# Reading an Antibody Interface on a Bacterial DUF3489 Domain Protein

The target is a DUF3489 domain-containing protein from Terricaulis silvestris. The binder is an antibody Fv, a heavy and a light variable domain.

Target sequence: MAKQTAKQRKTPPKSPSSKLDQIVTALRARKGATIGQLVTLTGWQAHSVRGAMSGALKKQRGFTITSTKSGSERVYKIEGAR

Starting binder: VH: QVQLQESGPGLVAPSQSLSITCTVSGFSLTDYYINWVRQPPGKGLEWLGMINSQGKTDYNSALKSRLSISKDNSKSQVFLKMNSLHTDDTARYYCARETELATAYWGQGTTLTVSS VL: DIVLTQSPASLSASVGETVTITCRASGNILFWLAWYQQKQGKSPQLLVYSTSQLADGVPSRFSGSGSGTQYSLKINSLQPEDFGSYYCQHDLYDPATFGGGTKLEIK

Computed backbone of the complex, before any changes:
């Protein structure tokens, strides 16, 4: 008597940590990133991007995030090691 | 009206130093980044470095030991200096205005020939 | 360093044709990619930034697309002024490298 079981396969949804890692990559970019670029990158609202920068990146991961003006835009950048 | 214009020595002997000035108008250097790019004859574009609106610089890692970029905001001038020139440094040198979005305004370029 | 590999290196086409130029990155550049046109003896001119955004004054027959490591520039209904060299550039990592270029010639 043979018993077979089949497990349901599911495609995992994209996690917020995957998007957060992309935000870190963009903030470490050569010239950094604008809020608009981070919105496009993540599909999040602007306030959620700002909240992730102040909470998850600054408070939890300890990154230093600075900003500079470039034309009419403000560019955010992770400074220092990492 | 945004304009950038490069001026340099034209011809320099090997082992000497290059100094190129980019004079800009129609915008403030305190608001925009400036890139330097070169193009050897018949070849592609090579990014050299940039200076941001606050004066912070970044350089192409392969050339970093020989490059220096600086600016004088009050004179609307950006300076590229390169030491220990080789014949391989023969190229047209451009300055270009960059924002986080794009590099939309380029100077006409100035040709440097490194020859004995 | 990120290497950008453009293909083809050269291309012959007739006025009115549609052509596509590709740019492959050696690592994920998200969407930090621009396209430039350079005519013989002239400075580069920005065509596309952030993968798909047309620069001011660029005709709508130009379009950019892609993500990750694969990017394309499409030129619909080629005009005589479209012949020249085309370069992609990423600006995510240092150095902000250019592709090797694609020379578009009239057939």
């Amino acid at each position: 008597m043979a018993k077979q079981t089949a497990k349901q396969r599911k495609t995992p949804p994209k996690s917020p940590s995957s998007k957060l890692d992309q935000i870190v990559t963009a903030l470490r970019a050569r010239k950094g990133a604008t809020i608009g670029q981070l919105v496009t990158l993540t599909g999040w609202q602007a306030h959620s991007v700002r909240g992730a920068m102040s909470g998850a990146l600054k408070k939890q991961r300890g990154f230093t995030i600075t900003s500079t003006k470039s034309g009419s835009e403000r560019v955010y950048k992770i400074e220092g090691a990492r | 009206q945004v304009q950038l214009q490069e001026s340099g020595p034209g011809l320099v002997a090997p082992s000497q130093s290059l100094s190129i000035t980019c004079t800009v108008s129609g915008f403030s250097l305190t608001d925009y980044y400036i890139n330097w790019v070169r193009q050897p004859p018949g070849k592609g574009l090579e990014w050299l470095g940039m200076i941001n609106s606050q004066g912070k610089t970044d350089y192409n890692s392969a050339l970093k030991s020989r490059l220096s970029i600086s600016k004088d905001n009050s004179k609307s001038q950006v300076f590229l200096k390169m030491n220990s020139l080789h014949t391989d440094d023969t190229a047209r040198y451009y300055c270009a205005r960059e924002t986080e979005l794009a590099t939309a305004y380029w100077g006409q370029g100035t040709t440097l020939t490194v020859s004995s | 360093d990120i290497v950008l590999t453009q293909s083809p290196a050269s291309l012959s086409a007739s006025v009115g044709e549609t052509v596509t130029i590709t740019c492959r990155a050696s690592g994920n550049i998200l969407f930090w990619l621009a396209w430039y046109q350079q005519k013989q003896g002239k400075s580069p001119q920005l065509l596309v930034y952030s993968t798909s955004q047309l620069a001011d004054g660029v005709p709508s027959r130009f379009s950019g697309s892609g993500s990750g490591t694969q990017y394309s520039l499409k030129i619909n209904s080629l005009q005589p002024e479209d012949f020249g060299s085309y370069y992609c550039q990423h600006d995510l990592y240092d150095p902000a490298t250019f592709g090797g270029g694609t020379k578009l010639e009239i057939k």

H: marks the heavy chain and L: the light chain; residues without a prefix belong to the target. Numbering is sequential along each chain. Every structure and every effect described here is a computed prediction, plausible but not tested by measurement.

## The site

The binder covers a helical patch of the target (Gln22, Thr25, Ala26, Gln37, Leu41), a positively charged loop (Arg30, Lys31) and a nearby strand surface (Ser70, Val75). In the starting model, H:Glu98 and L:Asp91 form salt bridges with the charged loop, while L:Leu30, L:Phe31 and L:Trp32 lie against the helices. Each candidate below changes the best design so far, which is the starting binder at first.

## Candidate H:Y33R

Q: H:Tyr33, in CDR-H1, rests against target Lys31 and Ser70 and hydrogen-bonds to Thr68. What happens when the mutation H:Y33R puts a positive charge here?

A: No real change in binding is predicted, so the best design so far stays as it is. H:Arg33 still lies against Lys31, and its side chain hydrogen-bonds to the backbone of Arg30. The Thr68 bond is gone. A likely reading is that the new hydrogen bond offsets what is lost, including the cost of placing Arg beside positive Lys31.

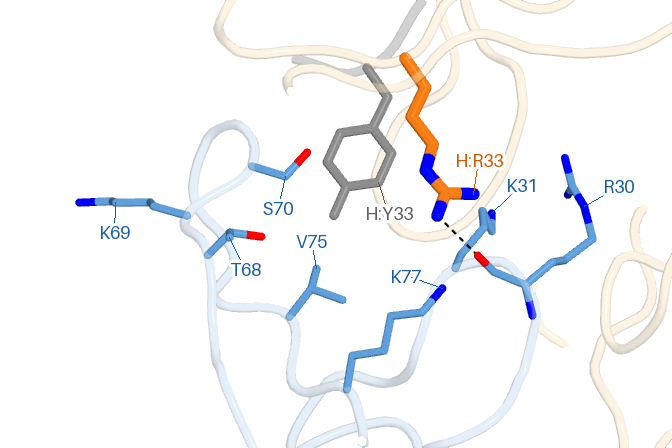
H:Y33R, with the old side chain in gray, the new one in orange and target residues including Arg30, Lys31 and Thr68 in blue. These views use one predicted model apiece and draw its polar contacts as dashes; the discussion ignores those that don't recur across predictions.

## Candidate H:E100Q

Q: H:Glu100, in CDR-H3, lies against target Thr34, Glu73 and Val75, and its backbone hydrogen-bonds to Lys31. Its negative charge sits close to Glu73, also negative. What does the neutral mutation H:E100Q do?

A: The mutant is predicted to bind better and becomes the best design so far. The backbone bond to Lys31 remains, and the H:Gln100 side chain adds hydrogen bonds to Gln37 and to the backbone of Gly32. Relief from the like charge of Glu73, together with these polar contacts, probably accounts for the gain.

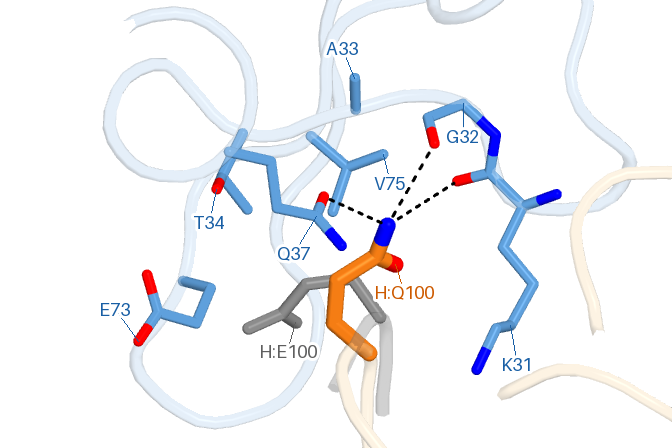
H:E100Q beside target residues including Gly32, Gln37, Glu73 and Val75.

## Candidate L:W32S

Q: L:Trp32, in CDR-L1, covers target Ala26 and Gln37 with a large aromatic ring. Can the small, polar side chain of L:W32S take its place?

A: A large predicted loss follows, and L:Trp32 is kept. The model no longer settles on a reliable way for the two proteins to dock, so the new contacts cannot be read. Serine is probably too small to replace the surface that the ring provided.

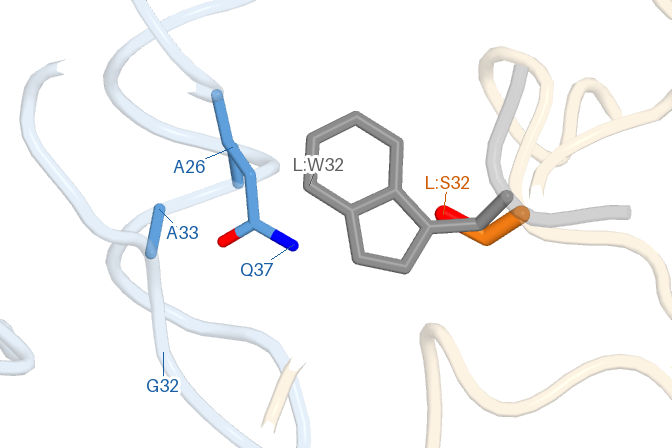
L:W32S beside target residues Ala26, Gly32, Ala33 and Gln37.

## Candidate H:E98I

Q: H:Glu98, in CDR-H3, forms salt bridges with target Arg30 and Lys31. What if the mutation H:E98I replaces its charge with a greasy side chain?

A: This is expected to be a weaker binder, and H:Glu98 stays. H:Ile98 makes only slight contact with Lys31, and neighbouring H:Thr99 and H:Gln100 lose their backbone hydrogen bonds to it. The likely cause is the missing negative charge, since isoleucine cannot pair with either basic residue.

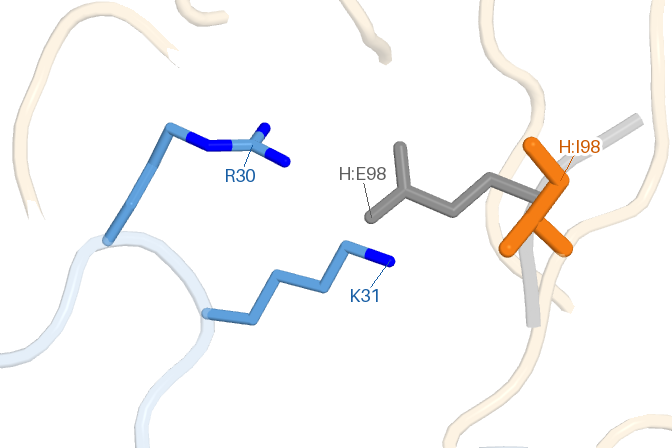
H:E98I beside target residues Arg30 and Lys31.

## Candidate L:D91G

Q: L:Asp91, in CDR-L3, forms a salt bridge with target Lys31 from the light-chain side. What does removing the side chain, by L:D91G, do?

A: Binding is predicted to be worse, so the best design so far keeps L:Asp91. L:Gly91 has only marginal contact with Arg30 and Lys31. New salt bridges to Arg82 appear from H:Asp58 and L:Asp94, yet they do not rescue the design. Losing the charge pair with Lys31 is the probable reason.

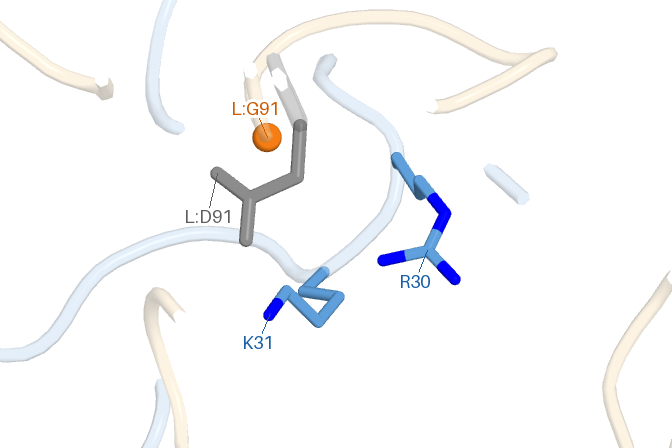
L:D91G beside target residues Arg30 and Lys31.

## Candidate L:L92F

Q: L:Leu92, in CDR-L3, lies against target Ala29, and its backbone hydrogen-bonds with the backbone of Arg30. Does the bigger, aromatic side chain of L:F92, from the mutation L:L92F, improve the fit?

A: The prediction is a loss, and leucine remains. L:Phe92 keeps both interactions and adds contact with Thr25, while H:Tyr33 loses its contact with Lys31 elsewhere. The local contacts do not explain the result: touching more of the target is not enough here.

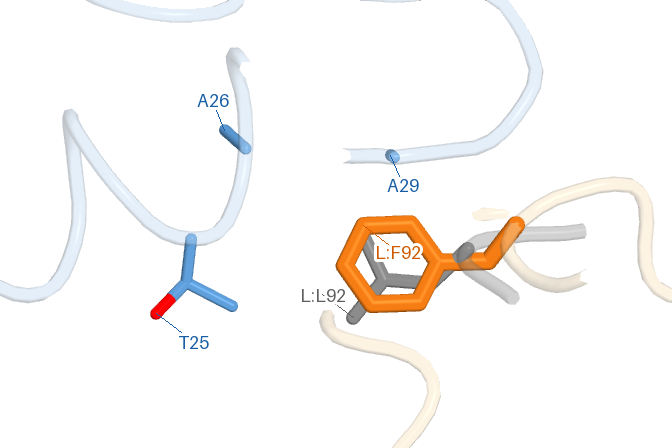
L:L92F beside target residues Thr25, Ala26 and Ala29.

## Candidate L:N28T

Q: L:Asn28, in CDR-L1, has no steady contact with the target. Is the mutation L:N28T therefore harmless?

A: Not according to the model, which predicts worse binding; L:Asn28 is retained. L:Thr28 has no steady contact either. Across the interface, H:Gln100 loses its contacts with Thr34 and Gln37, but nothing in the contacts shows how position 28 would cause that. The loss remains unexplained.

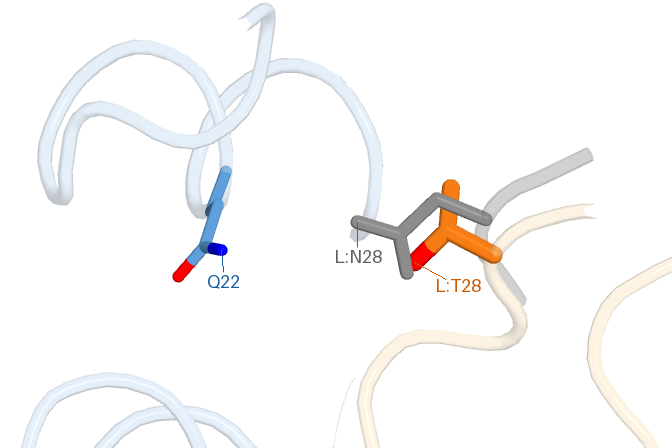
L:N28T, with target residue Gln22 shown nearby.

## Candidate H:L101F

Q: H:Leu101, in CDR-H3, lies against target Gln37. What does an aromatic ring do here, with the mutation H:L101F?

A: A gain is predicted, and H:Phe101 joins H:Gln100 in the best design so far. The new side chain keeps contact with Gln37 and also reaches Glu73. The larger aromatic surface plausibly covers more of the target than leucine did.

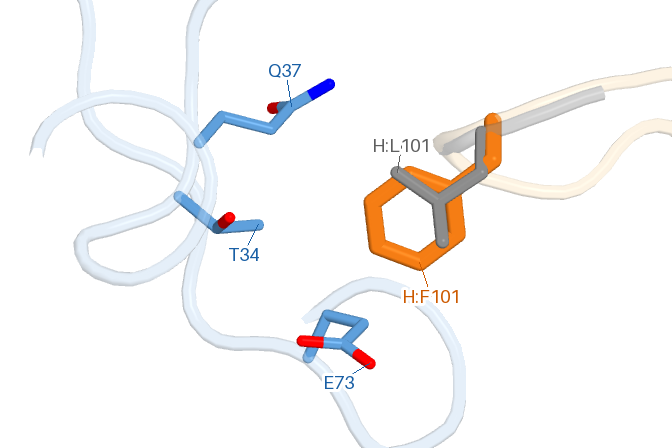
H:L101F beside target residues Thr34, Gln37 and Glu73.

## Candidate L:L92K

Q: L:Leu92 still touches target Ala29 and shares a backbone hydrogen bond with Arg30. How does the site receive a long, positive side chain, from L:L92K?

A: The predicted loss is large, and L:Leu92 stays. No dependable docked arrangement emerges, so there are no new contacts to interpret. A positive charge placed near Arg30, in exchange for a greasy side chain, is a likely source of trouble.

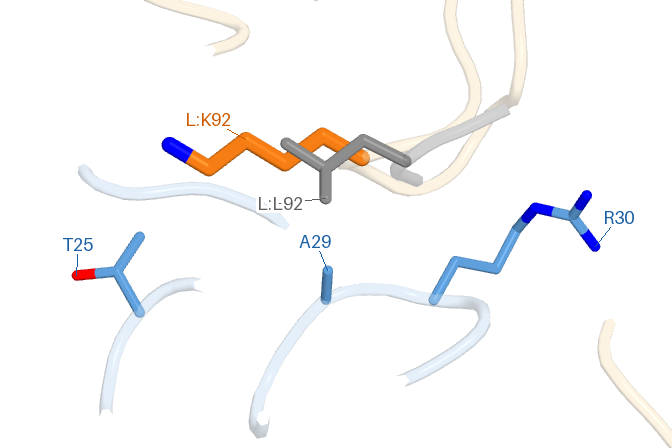
L:L92K beside target residues Thr25, Ala29 and Arg30.

## Candidate L:L30F

Q: L:Leu30, in CDR-L1, touches target Thr25, Ala26 and Leu41 on the helical patch. Does the aromatic mutation L:L30F suit this surface?

A: It is predicted to bind about as well as before, so L:Leu30 is kept. L:Phe30 still touches Thr25 and Leu41, exchanging Ala26 for Gln22. Both side chains are hydrophobic, which probably explains why the patch accepts either.

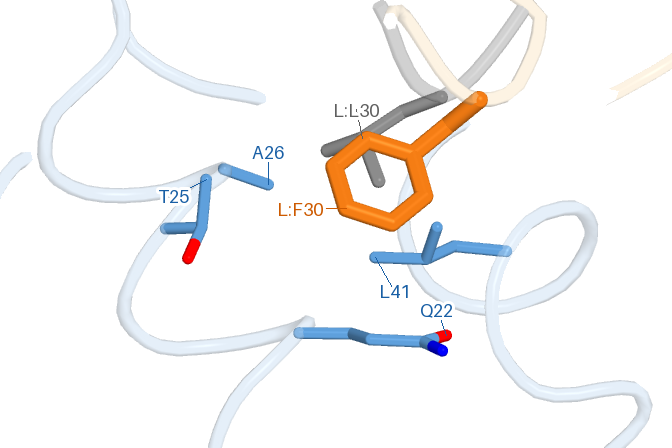
L:L30F beside target residues Gln22, Thr25, Ala26 and Leu41.

## Candidate L:D91K

Q: L:Asp91 pairs with target Lys31 through a salt bridge. What happens if L:D91K reverses the charge?

A: A much weaker binder is expected, and L:Asp91 remains. The model finds no trustworthy placement of the binder on the target. Lysine would face Lys31 with the same charge, so repulsion in place of attraction is the natural inference.

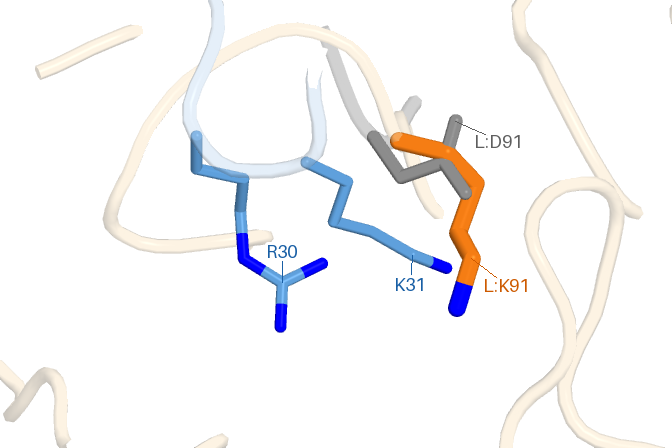
L:D91K beside target residues Arg30 and Lys31.

## Candidate L:W32Y

Q: L:Trp32 again covers target Ala26 and Gln37. What changes with L:W32Y, which keeps an aromatic ring but makes it smaller and adds a hydroxyl?

A: The mutant is predicted to bind better, and L:Tyr32 is carried forward with H:Gln100 and H:Phe101. Its side chain hydrogen-bonds to the backbone of Ala26 and Gly32 and lies against Ala26 and Ala29. Combining an aromatic surface with hydrogen bonding likely helps, even though H:Asp31 and H:Tyr32 lose their contacts with Gly71.

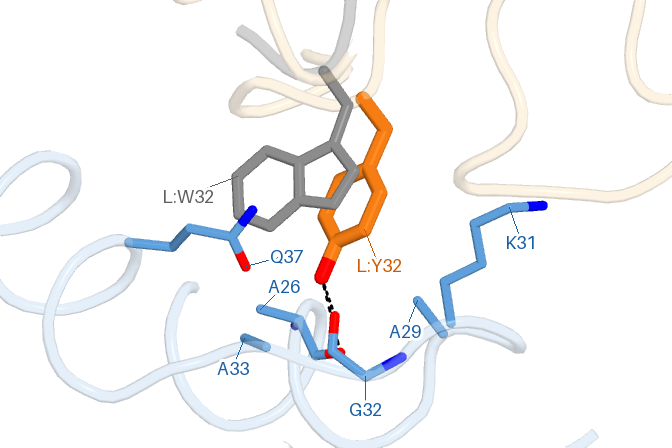
L:W32Y beside target residues including Ala26, Ala29, Gly32 and Gln37.

## Candidate H:F101K

Q: H:Phe101 now lies against target Val75. Could a flexible, charged side chain, from H:F101K, serve as well?

A: A large loss is predicted, and H:Phe101 stays. H:Lys101 has no steady contact with the target, and L:Ser50 loses its hydrogen bond to Gln37. The likely reason is that lysine does not replace the hydrophobic contact with Val75.

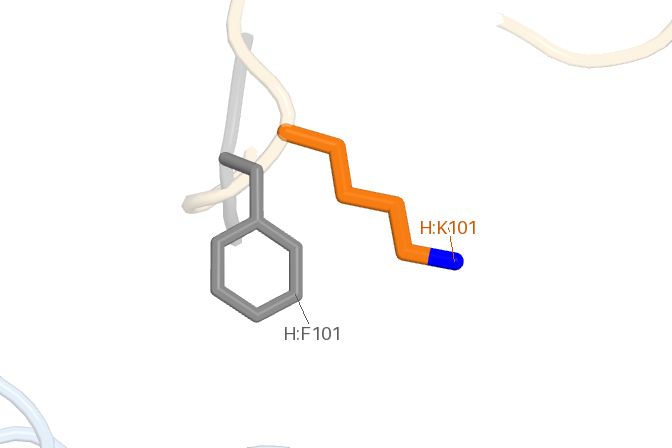
H:F101K, with the old binder laid onto the new pose and no target residue close enough to be drawn.

## Candidate L:L92I

Q: L:Leu92 now touches target Thr25. Does its close relative isoleucine, in L:L92I, do the same job?

A: The model expects a weaker binder, so leucine is kept. L:Ile92 regains the backbone hydrogen bond with Arg30 but loses Thr25, as does neighbouring L:Tyr93. The two side chains are equally greasy, so the difference in shape may matter, though the contacts leave this uncertain.

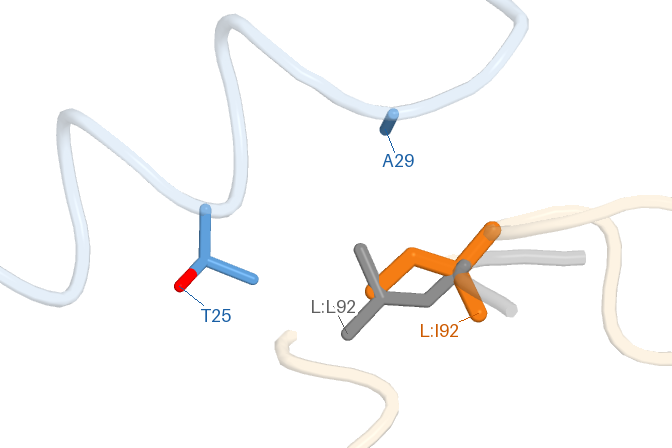
L:L92I beside target residues Thr25 and Ala29.

## Candidate H:Y33W

Q: H:Tyr33 now lies against target Arg30. Would the larger aromatic side chain of H:Y33W hold on better?

A: Binding is predicted to be far worse, and H:Tyr33 remains. H:Trp33 keeps Arg30 and even adds Arg82, while L:Tyr93 loses Thr25. These modest shifts do not account for so large a drop.

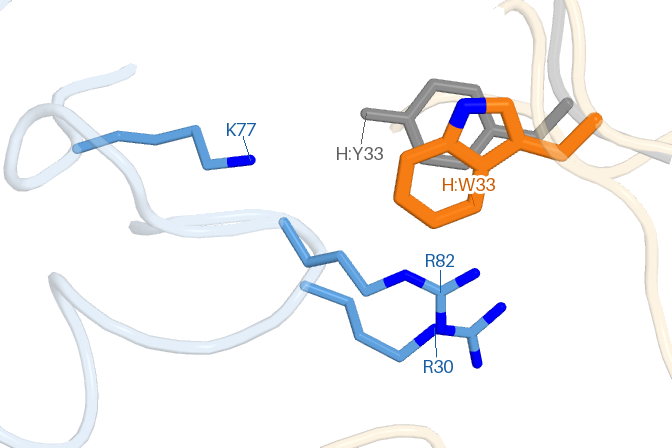
H:Y33W beside target residues Arg30, Lys77 and Arg82.

## Candidate L:S50R

Q: L:Ser50, in CDR-L2, hydrogen-bonds to target Gln37. Does the longer reach of L:S50R help?

A: A loss is predicted, and the best design so far retains L:Ser50. L:Arg50 keeps the Gln37 bond, adds hydrogen bonds to the backbone of Lys31 and Gly32, and lies against Lys31. Setting one positive side chain against another may cost more than the added contacts return.

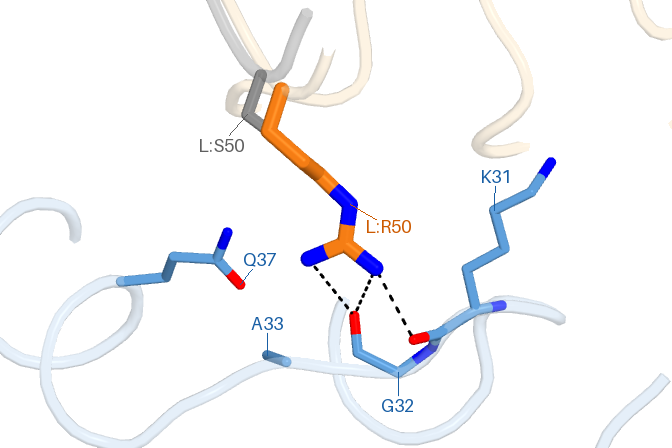
L:S50R beside target residues Lys31, Gly32, Ala33 and Gln37.

## Candidate H:Q100V

Q: H:Gln100 hydrogen-bonds through its side chain to the backbone of target Lys31 and lies against Ser70 and Val75. Can a purely greasy side chain, from H:Q100V, replace it?

A: The predicted loss is large, so H:Gln100 stays. H:Val100 touches Thr34, Glu73 and Val75, and its backbone hydrogen-bonds to Lys31. Its side chain, however, cannot hydrogen-bond, and that missing polar contact is the probable weakness.

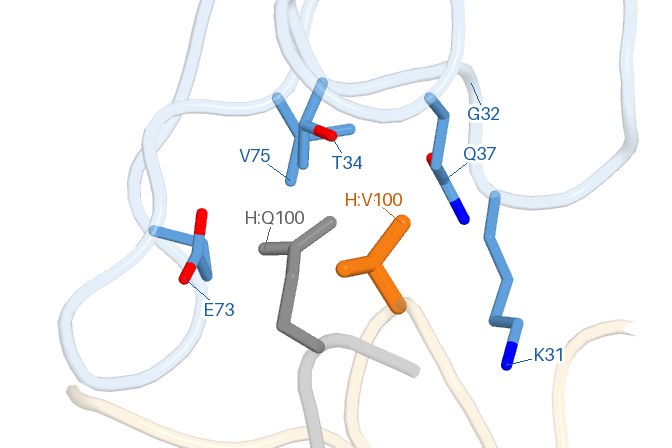
H:Q100V, with the old binder laid onto the new pose, beside target residues including Lys31, Gly32, Glu73 and Val75.

## The best design overall

The overall best carries H:E100Q, H:L101F and L:W32Y, and a large gain over the starting binder is predicted.

Final binder: VH: QVQLQESGPGLVAPSQSLSITCTVSGFSLTDYYINWVRQPPGKGLEWLGMINSQGKTDYNSALKSRLSISKDNSKSQVFLKMNSLHTDDTARYYCARETQFATAYWGQGTTLTVSS VL: DIVLTQSPASLSASVGETVTITCRASGNILFYLAWYQQKQGKSPQLLVYSTSQLADGVPSRFSGSGSGTQYSLKINSLQPEDFGSYYCQHDLYDPATFGGGTKLEIK

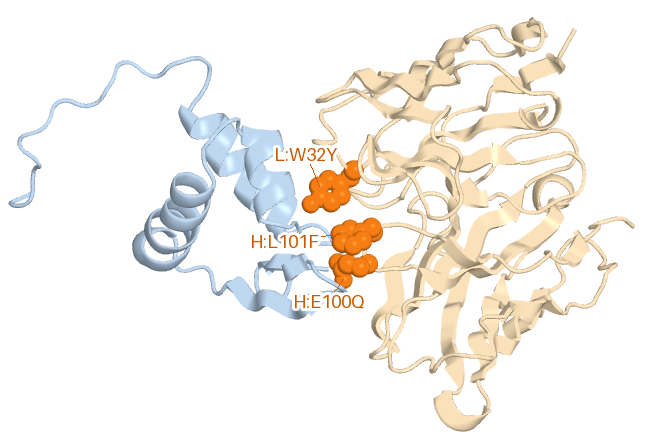
The whole final complex, with the target pale blue, the binder pale orange and the side chains that differ from the start shown as orange spheres.

## What this target wants from a binder

The predictions favor negative charge facing the basic loop. H:Glu98 pairs with Arg30 and Lys31, and L:Asp91 with Lys31. Neutral replacements weaken both positions, and a positive one at L:91 is far worse. Added positive charge is also unfavorable at L:50 and L:92, though H:33 tolerates arginine.

At H:100, the predictions favor a side chain that is neutral yet able to hydrogen-bond: glutamine outdoes both glutamate, which sits near Glu73, and valine. At H:101 they favor a broad aromatic surface, with phenylalanine ahead of leucine and lysine a poor choice.

On the light chain, L:32 favors tyrosine, which is aromatic and also hydrogen-bonds; tryptophan is second to it and serine far behind. L:30 needs a hydrophobic side chain, and leucine and phenylalanine do equally well.

Some positions call for caution more than explanation. L:92 favors leucine over phenylalanine, isoleucine and especially lysine. H:33 accepts tyrosine or arginine but not tryptophan. L:Asn28 is best left alone, although it has no steady contact with the target. More contact is not always better: L:L92F, L:S50R and H:Y33W all reach additional target residues, and all are predicted to bind worse.